# A helical minibinder on the loops of a bacterial UBP-type domain

## The covered surface

The binder covered a patch of a bacterial UBP-type domain-containing protein made of loops and neighboring strands, where small polar residues mixed with aromatic and acidic ones. The 90-residue minibinder met this surface with its second and third helices.

Target sequence: MVTTCTHLGEARILTTDKDYCEECVKSGSQWVHLRLCLTCGHVGCCDSSPNRHASRHFHETSHPLARSIEPGEHWVWCYADDVMAGEIAS

Starting binder: QNEEEIIKEVIDFLRNQVSESMADHFESKFRKFLAIKKEYKASGGKDKKLEKKYRKMHFNVMEFIIYLERNAKDKEKARKKLAILKKIMQ

Folding the sequences together gives this model.
């Protein structure tokens, strides 16, 4: 069951053309999967990745929501509440 | 064949099929998950803080498994080998 999150109304950016982690390409690092920040459009690697740039982005900016941009995945994570906040319709 | 030997065999397979660095990173995460699982099960499932940690790590390892299945040279064989690890995670 997806837990309702109060931050869902803060989403501004829902899609991206980027298919890379912005920080990892600069350093030549690898990532596992990618997350899109729904506030500003930052694309960073997931918490399974060595560098975890998406959660670092949350800690630096306080932007609470990120979605998976992996094929077939529509879920949104809320870092502020530490829960799955919902889904984006595709 | 015991659980430790099974894990080592699958990790060695992943080193050859994906990469040494990502296989080592996966092994580290997988073994951390097993430790958290043991701790959570020993608590009788009553520690909500451990439950959240357990479920979050389970999710992260499953994300990594999806990545490994997609990036292995022989994807069918990888799926079969990783299915063994998925059973250990249950």
């Amino acid at each position: 069951m997806v837990t309702t999150c109060t931050h869902l109304g803060e989403a501004r950016i829902l899609t991206t053309d980027k298919d890379y982690c912005e920080e990892c390409v600069k350093s030549g690092s690898q990532w596992v999967h990618l997350r899109l920040c729904l506030t500003c459009g930052h694309v960073g690697c997931c918490d399974s990745s060595p560098n975890r740039h998406a959660s670092r982005h949350f800690h630096e900016t306080s932007h609470p929501l990120a979605r998976s941009i992996e094929p077939g995945e529509h879920w949104v994570w809320c870092y502020a509440d530490d829960v799955m906040a919902g889904e984006i319709a595709s | 064949q015991n659980e430790e030997e099974i894990i080592k065999e699958v990790i060695d397979f992943l080193r050859n099929q994906v990469s040494e660095s990502m296989a080592d990173h996966f092994e580290s995460k997988f073994r951390k998950f097993l430790a958290i699982k043991k701790e959570y099960k020993a608590s009788g499932g009553k520690d909500k803080k451990l439950e959240k940690k357990y479920r979050k790590m389970h999710f992260n390892v499953m994300e990594f498994i999806i990545y490994l299945e997609r990036n292995a040279k022989d994807k069918e064989k990888a799926r079969k080998k990783l299915a063994i690890l998925k059973k250990i995670m249950q």

All structures, and all judgments of whether binding rose, fell or held, were computed rather than measured. Each design added mutations to the reference, meaning the best binder up to that point, and was compared with it.

## Helices 2 and 3 against the target's loops

For the F59L and Y67D design, predicted binding fell sharply. On helix 3, Phe59 had rested on the target's Trp75, and Tyr67 on its Val32 and His33. The variant could not be placed with confidence. Losing aromatic surface and putting a charge beside a valine were both plausible costs, but they could not be separated.

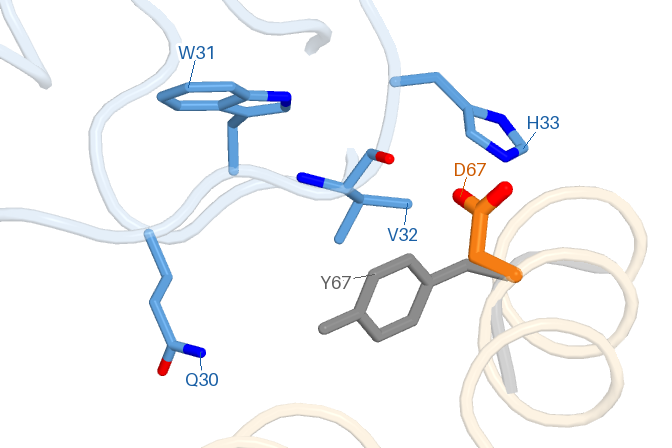
Y67D overlaid on the earlier pose near target Val32 and His33, with the old side chain gray, the new one orange and target residues blue. Only one of the repeated predictions is pictured each time, with dashes for its possible hydrogen bonds; a bond that most other predictions lack is treated as absent in the text.

Swapping in K29R and Y67F left a weaker predicted binder. Lys29, on helix 2, had hydrogen-bonded to the backbone of target Asp47 and lain against Ser48. Although arginine kept the charge and phenylalanine kept the ring, no reliable binding mode emerged, and neither could be blamed individually.

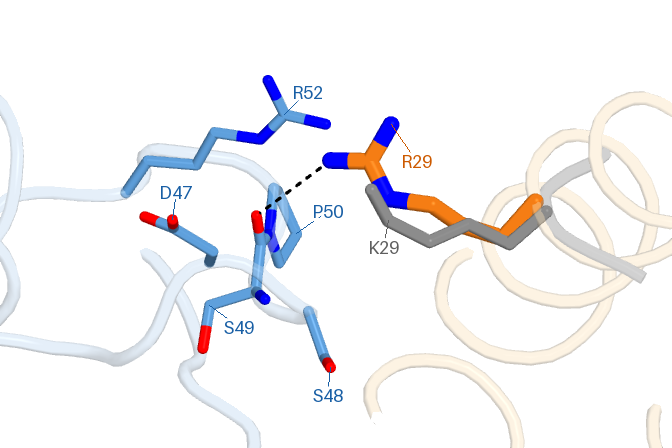
K29R beside target Asp47, Ser48 and Ser49.

The M22Q design was expected to bind far less tightly than the reference. Met22, on helix 2, had packed against target Gln30, and with glutamine the binder's placement became uncertain. The two side chains are similar in length, which suggested that methionine's nonpolar character mattered.

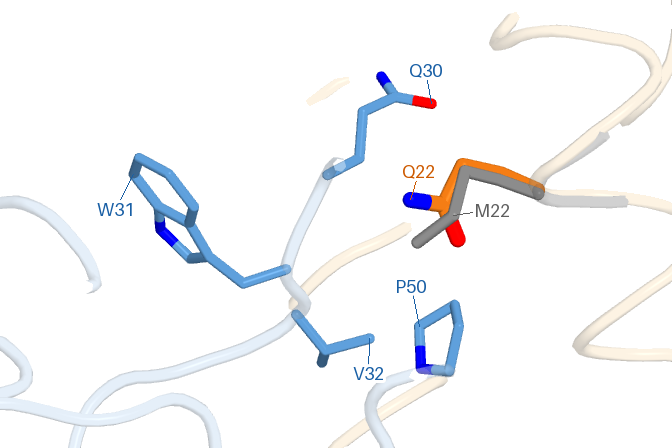
M22Q overlaid on the earlier pose, near target Gln30, Trp31, Val32 and Pro50.

Following K29A, modelled binding was much weaker, with no dependable pose. Alanine has neither the amine that had reached the target's Asp47 backbone nor the long chain that had lain on Ser48, so both interactions were probably lost.

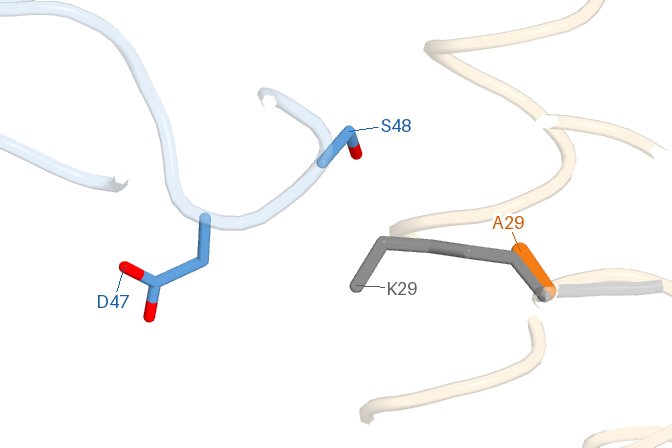
K29A overlaid on the earlier pose, beside target Asp47 and Ser48.

With H25Q and K56D, computed binding was far below that of the reference. His25, on helix 2, had hydrogen-bonded to the backbone of target Ser48 and packed on Ser49 and Pro50. Lys56, on helix 3, had formed a salt bridge with target Asp82, which an aspartate would tend to repel. The resulting complex was too uncertain to show which change mattered.

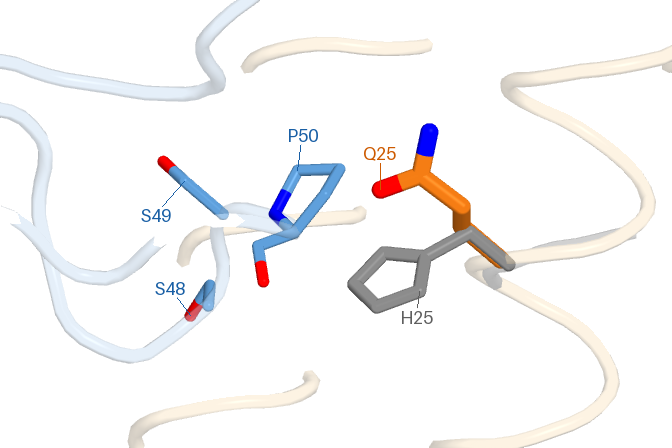
H25Q, from the design with K56D, overlaid on the earlier pose near target Ser48, Ser49 and Pro50.

For H25Q alone, predicted binding also dropped steeply, again without a trustworthy pose. The charge reversal at binder position 56 was therefore not needed for a large loss. Glutamine can donate a hydrogen bond, but its longer, flexible chain may have fitted the target's Ser48 to Pro50 stretch poorly.

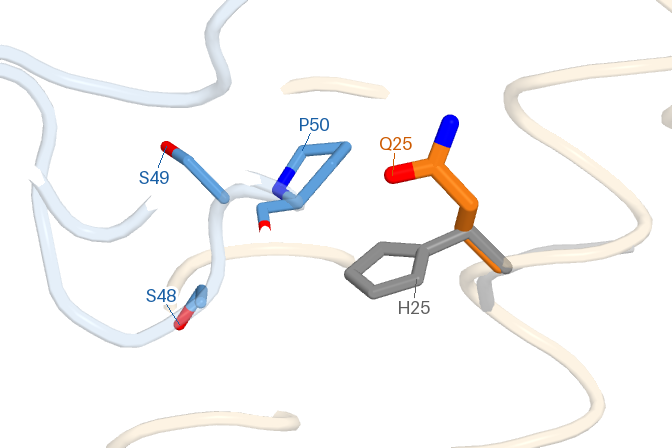
H25Q alone, overlaid on the earlier pose near target Ser48, Ser49 and Pro50.

## The Asp47 to Pro50 loop and the Val32 and His33 patch

Introducing N60D gave a stronger predicted binder, which became the reference. This helix 3 position kept its backbone hydrogen bond to target Ser48 and now packed against target Asp47, despite their like charges. The binder's Lys56 moved its salt bridge from target Asp82 to Asp47. The new carboxylate may have helped draw the lysine over, where its positive charge could offset the repulsion.

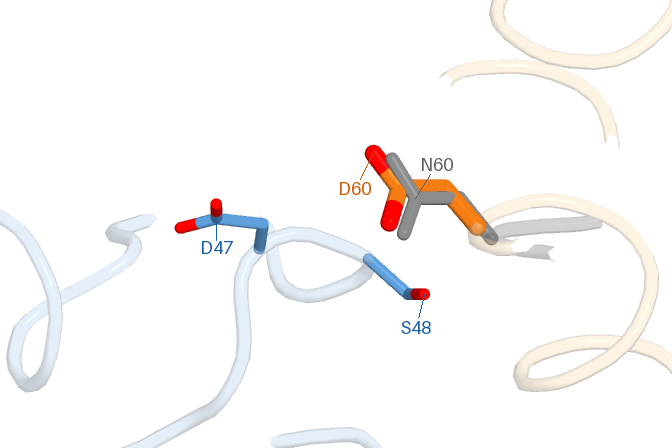
N60D beside target Asp47 and Ser48.

The D60E and Y67M design was predicted to bind far less tightly, and its position on the target was unresolved. Glutamate lengthened the acid next to target Asp47, while methionine removed the ring that had covered Val32 and His33. Either could have disturbed the fit.

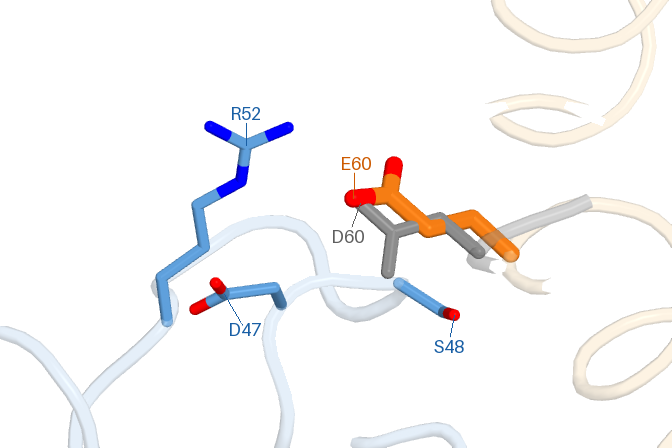
D60E near target Asp47, Ser48 and Arg52.

After H25N, modelled binding was weaker. In this setting, Asn25 lost the histidine's hydrogen bond to target Ser48 and its packing on Ser49, and only grazed Pro50. A new contact between the binder's Phe59 and target Met84 apparently did not compensate.

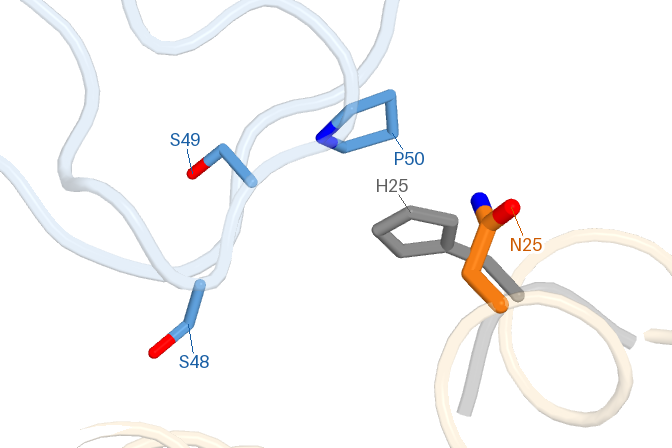
H25N beside target Ser48, Ser49 and Pro50.

With E63F and R70H, expected binding fell well below that of the reference. On helix 3, Glu63 had hydrogen-bonded to target His33 and paired with Arg35, while the binder's Arg70 had paired with the target's Glu70. No credible pose remained. Removing complementary charges was a likely cause, though the share of each mutation was unknown.

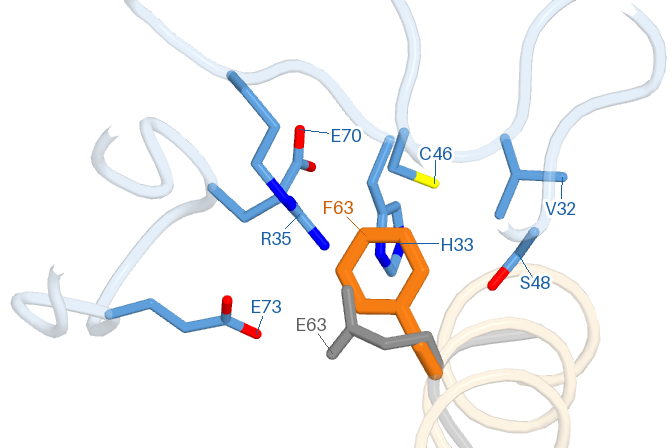
E63F overlaid on the earlier pose, near target His33, Arg35 and Glu73.

For H25N with Y67W, predicted binding declined. Asn25 packed on target Pro50 without bonding to Ser48. Trp67 stayed on target Val32 and gained a hydrogen bond to its backbone, but left His33, and the binder's Ser21 lost its bond to target Gln30. Since H25N had also lost ground alone, this said little against tryptophan.

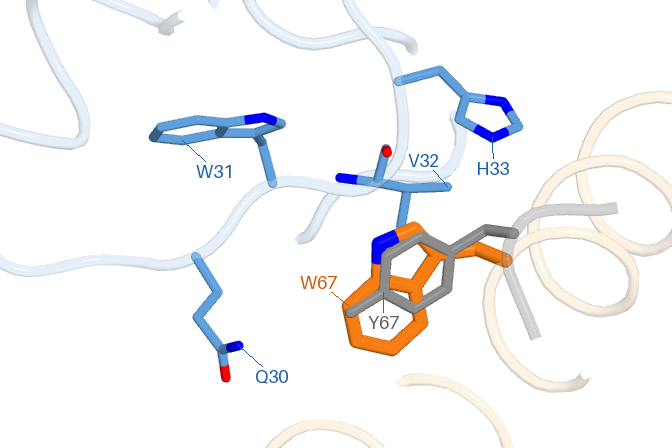
Y67W beside target Trp31, Val32 and His33.

Substituting Y67M alone left a much weaker predicted binder with no well-defined placement. A flexible nonpolar chain seemed a poor replacement for a broad ring over target Val32 and His33. This mutation could by itself have explained the earlier loss with D60E, leaving the effect of that glutamate unknown.

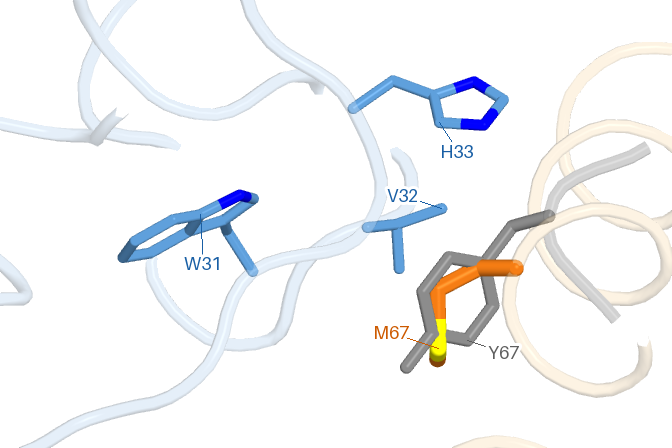
Y67M near target Trp31, Val32 and His33.

The H25N and F64L design was computed to bind far more tightly, and both mutations entered the reference. Asn25 now hydrogen-bonded to the backbone of target Ser48 and packed on Pro50. On helix 3, Leu64 only brushed target Val32 and Ser48, where phenylalanine had packed against both.

Nearby contacts shifted too. The binder's Ser19 replaced Ser21 as the partner of target Gln30, Met22 reached target Trp31, and Lys29 moved its hydrogen bond from the Asp47 backbone to that of Ser49. The binder's Lys52 lost its salt bridge to target Asp82. The smaller leucine may have let helix 2 settle into a position that suited asparagine. F64L made the difference relative to H25N alone, but was never tried without it.

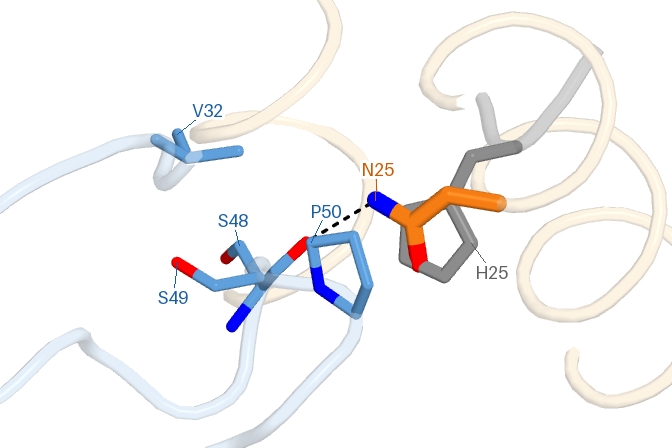
H25N, from the design with F64L, near target Val32, Ser48, Ser49 and Pro50.

## The Ser29 to Val32 edge and the surrounding rim

Following S21E and Y67W, predicted binding was stronger, and this design became the reference. Ser21, on helix 2, had been barely within reach of target Gln30 and Pro50. The longer Glu21 hydrogen-bonded to Ser29 and the Gln30 backbone, and packed on Ser29 and Pro50. Trp67 kept tyrosine's packing on target Val32 and added a backbone hydrogen bond there, while the binder's Phe59 left target Trp75. Both mutations added contacts, so neither could take sole credit.

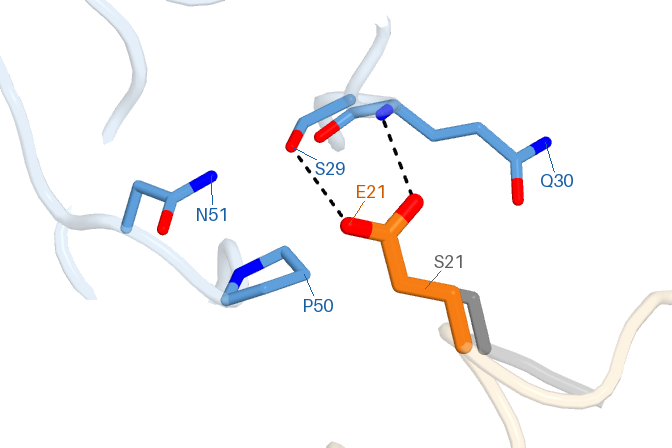
S21E beside target Ser29, Gln30, Pro50 and Asn51.

With N25L, computed binding was weaker than that of the reference. Leucine still packed on target Pro50, but its side chain could not hydrogen-bond to Ser48. The binder's Ser19 and Glu21 also lost their bonds to target Gln30 and Ser29, respectively. Lys29 regained the target's Asp47 backbone, and Phe59 and Leu64 packed on its Trp75 and Val32, apparently without repaying those losses.

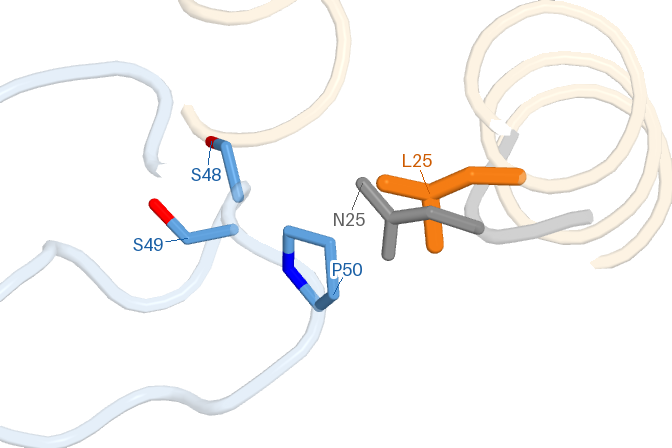
N25L beside target Ser48, Ser49 and Pro50.

For M22I with K29V, modelled binding decreased. Ile22 kept target Gln30 and Pro50 but lost methionine's reach to Trp31 and Val32. Val29 made no lasting contact, and the binder's Glu63 came away from target Ser48. Phe59, Leu64 and Trp67 gained packing on helix 3, but the two short, branched replacements seemed to leave helix 2 less well seated.

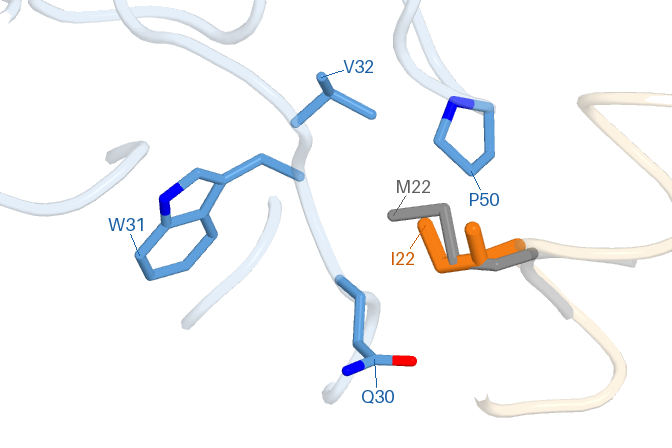
M22I near target Gln30, Trp31, Val32 and Pro50.

Swapping in S19A and E63N gave a weaker predicted binder. In the loop before helix 2, Ala19 lacked the hydroxyl that had bonded to target Gln30. Asn63 still lay against target His33, but lost the hydrogen bonds to His33 and Ser48 and the salt bridge to Arg35. The binder's Met22 also left target Trp31, while Phe59 returned to Trp75. The lost polar contacts probably explained the decline, though it could not be assigned to one mutation.

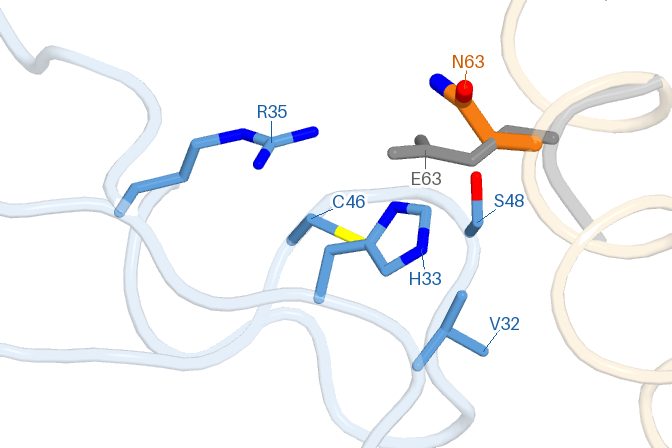
E63N near target His33, Arg35 and Ser48.

The N2P design was expected to bind about as tightly as the reference, which was retained. Neither asparagine nor proline at this loop position, near the binder's N-terminus, made steady contact with the target.

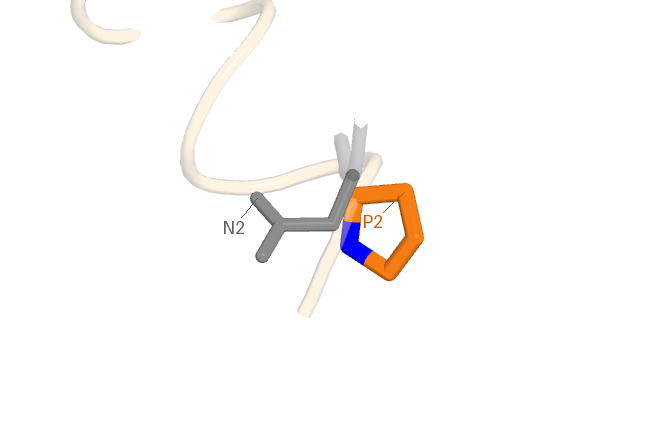
N2P, with no target residue close enough to be drawn.

After E21F and M22D, predicted binding was far weaker, and the binder had no convincing pose. Phenylalanine could not reproduce glutamate's side-chain hydrogen bonding at target Ser29 and Gln30. Aspartate put a short, charged group where methionine had packed against target Trp31, Val32 and Pro50. Both were plausible causes.

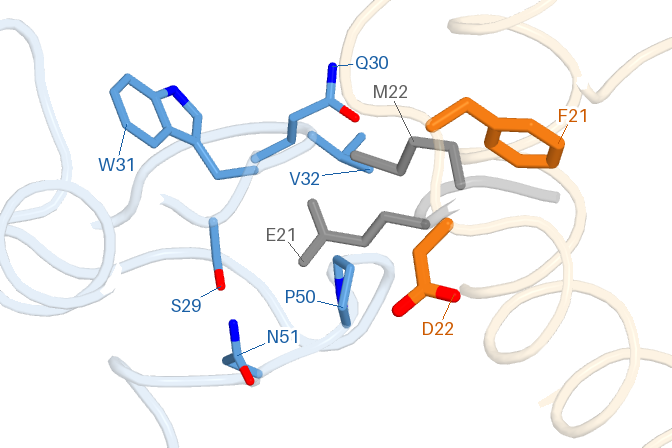
E21F and M22D overlaid on the earlier pose, near target Ser29, Gln30, Trp31, Val32 and Pro50.

## The whole interface

The best design carried S21E, H25N, N60D, F64L and Y67W. It was predicted to bind far better than the starting binder, and its interface was modelled with confidence.

Final binder: QNEEEIIKEVIDFLRNQVSEEMADNFESKFRKFLAIKKEYKASGGKDKKLEKKYRKMHFDVMELIIWLERNAKDKEKARKKLAILKKIMQ

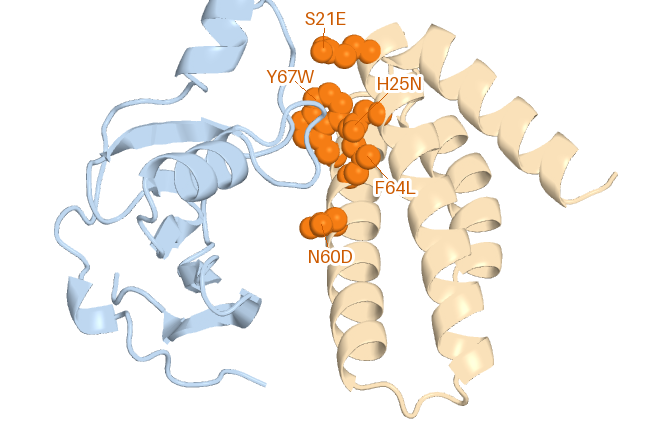
The final complex, with the target pale blue, the binder pale orange and side chains that differ from the start shown as orange spheres.

On helix 2, the predictions favored a long nonpolar methionine at position 22, against target Gln30, Trp31, Val32 and Pro50. Hydrogen-bonding side chains surrounded it: Ser19 and Glu21 toward target Gln30 and Ser29, Asn25 toward the Ser48 backbone, and the long Lys29 toward the Ser49 backbone. Asn25 was favored only alongside the smaller Leu64, so the two were best kept together.

On helix 3, the predictions favored Asp60 with Lys56 beside target Asp47, and an acidic Glu63 facing target His33, Arg35 and Ser48. The binder's Lys52 added contacts with target Asp81 and Asp82. Position 67 appeared to suit an aromatic ring with a hydrogen-bond donor, tyrosine or tryptophan, over target Val32.

The clearest changes to avoid, each predicted to weaken binding on its own, were glutamine at binder position 22, glutamine or leucine at 25, alanine at 29 and methionine at 67. Removing the charge at 63 or reversing it at 56 looked unfavorable too, though only in combination with other mutations. Extra nonpolar packing, such as the binder's Phe59 on target Trp75, did not rescue designs that lost hydrogen bonds to the target's loops.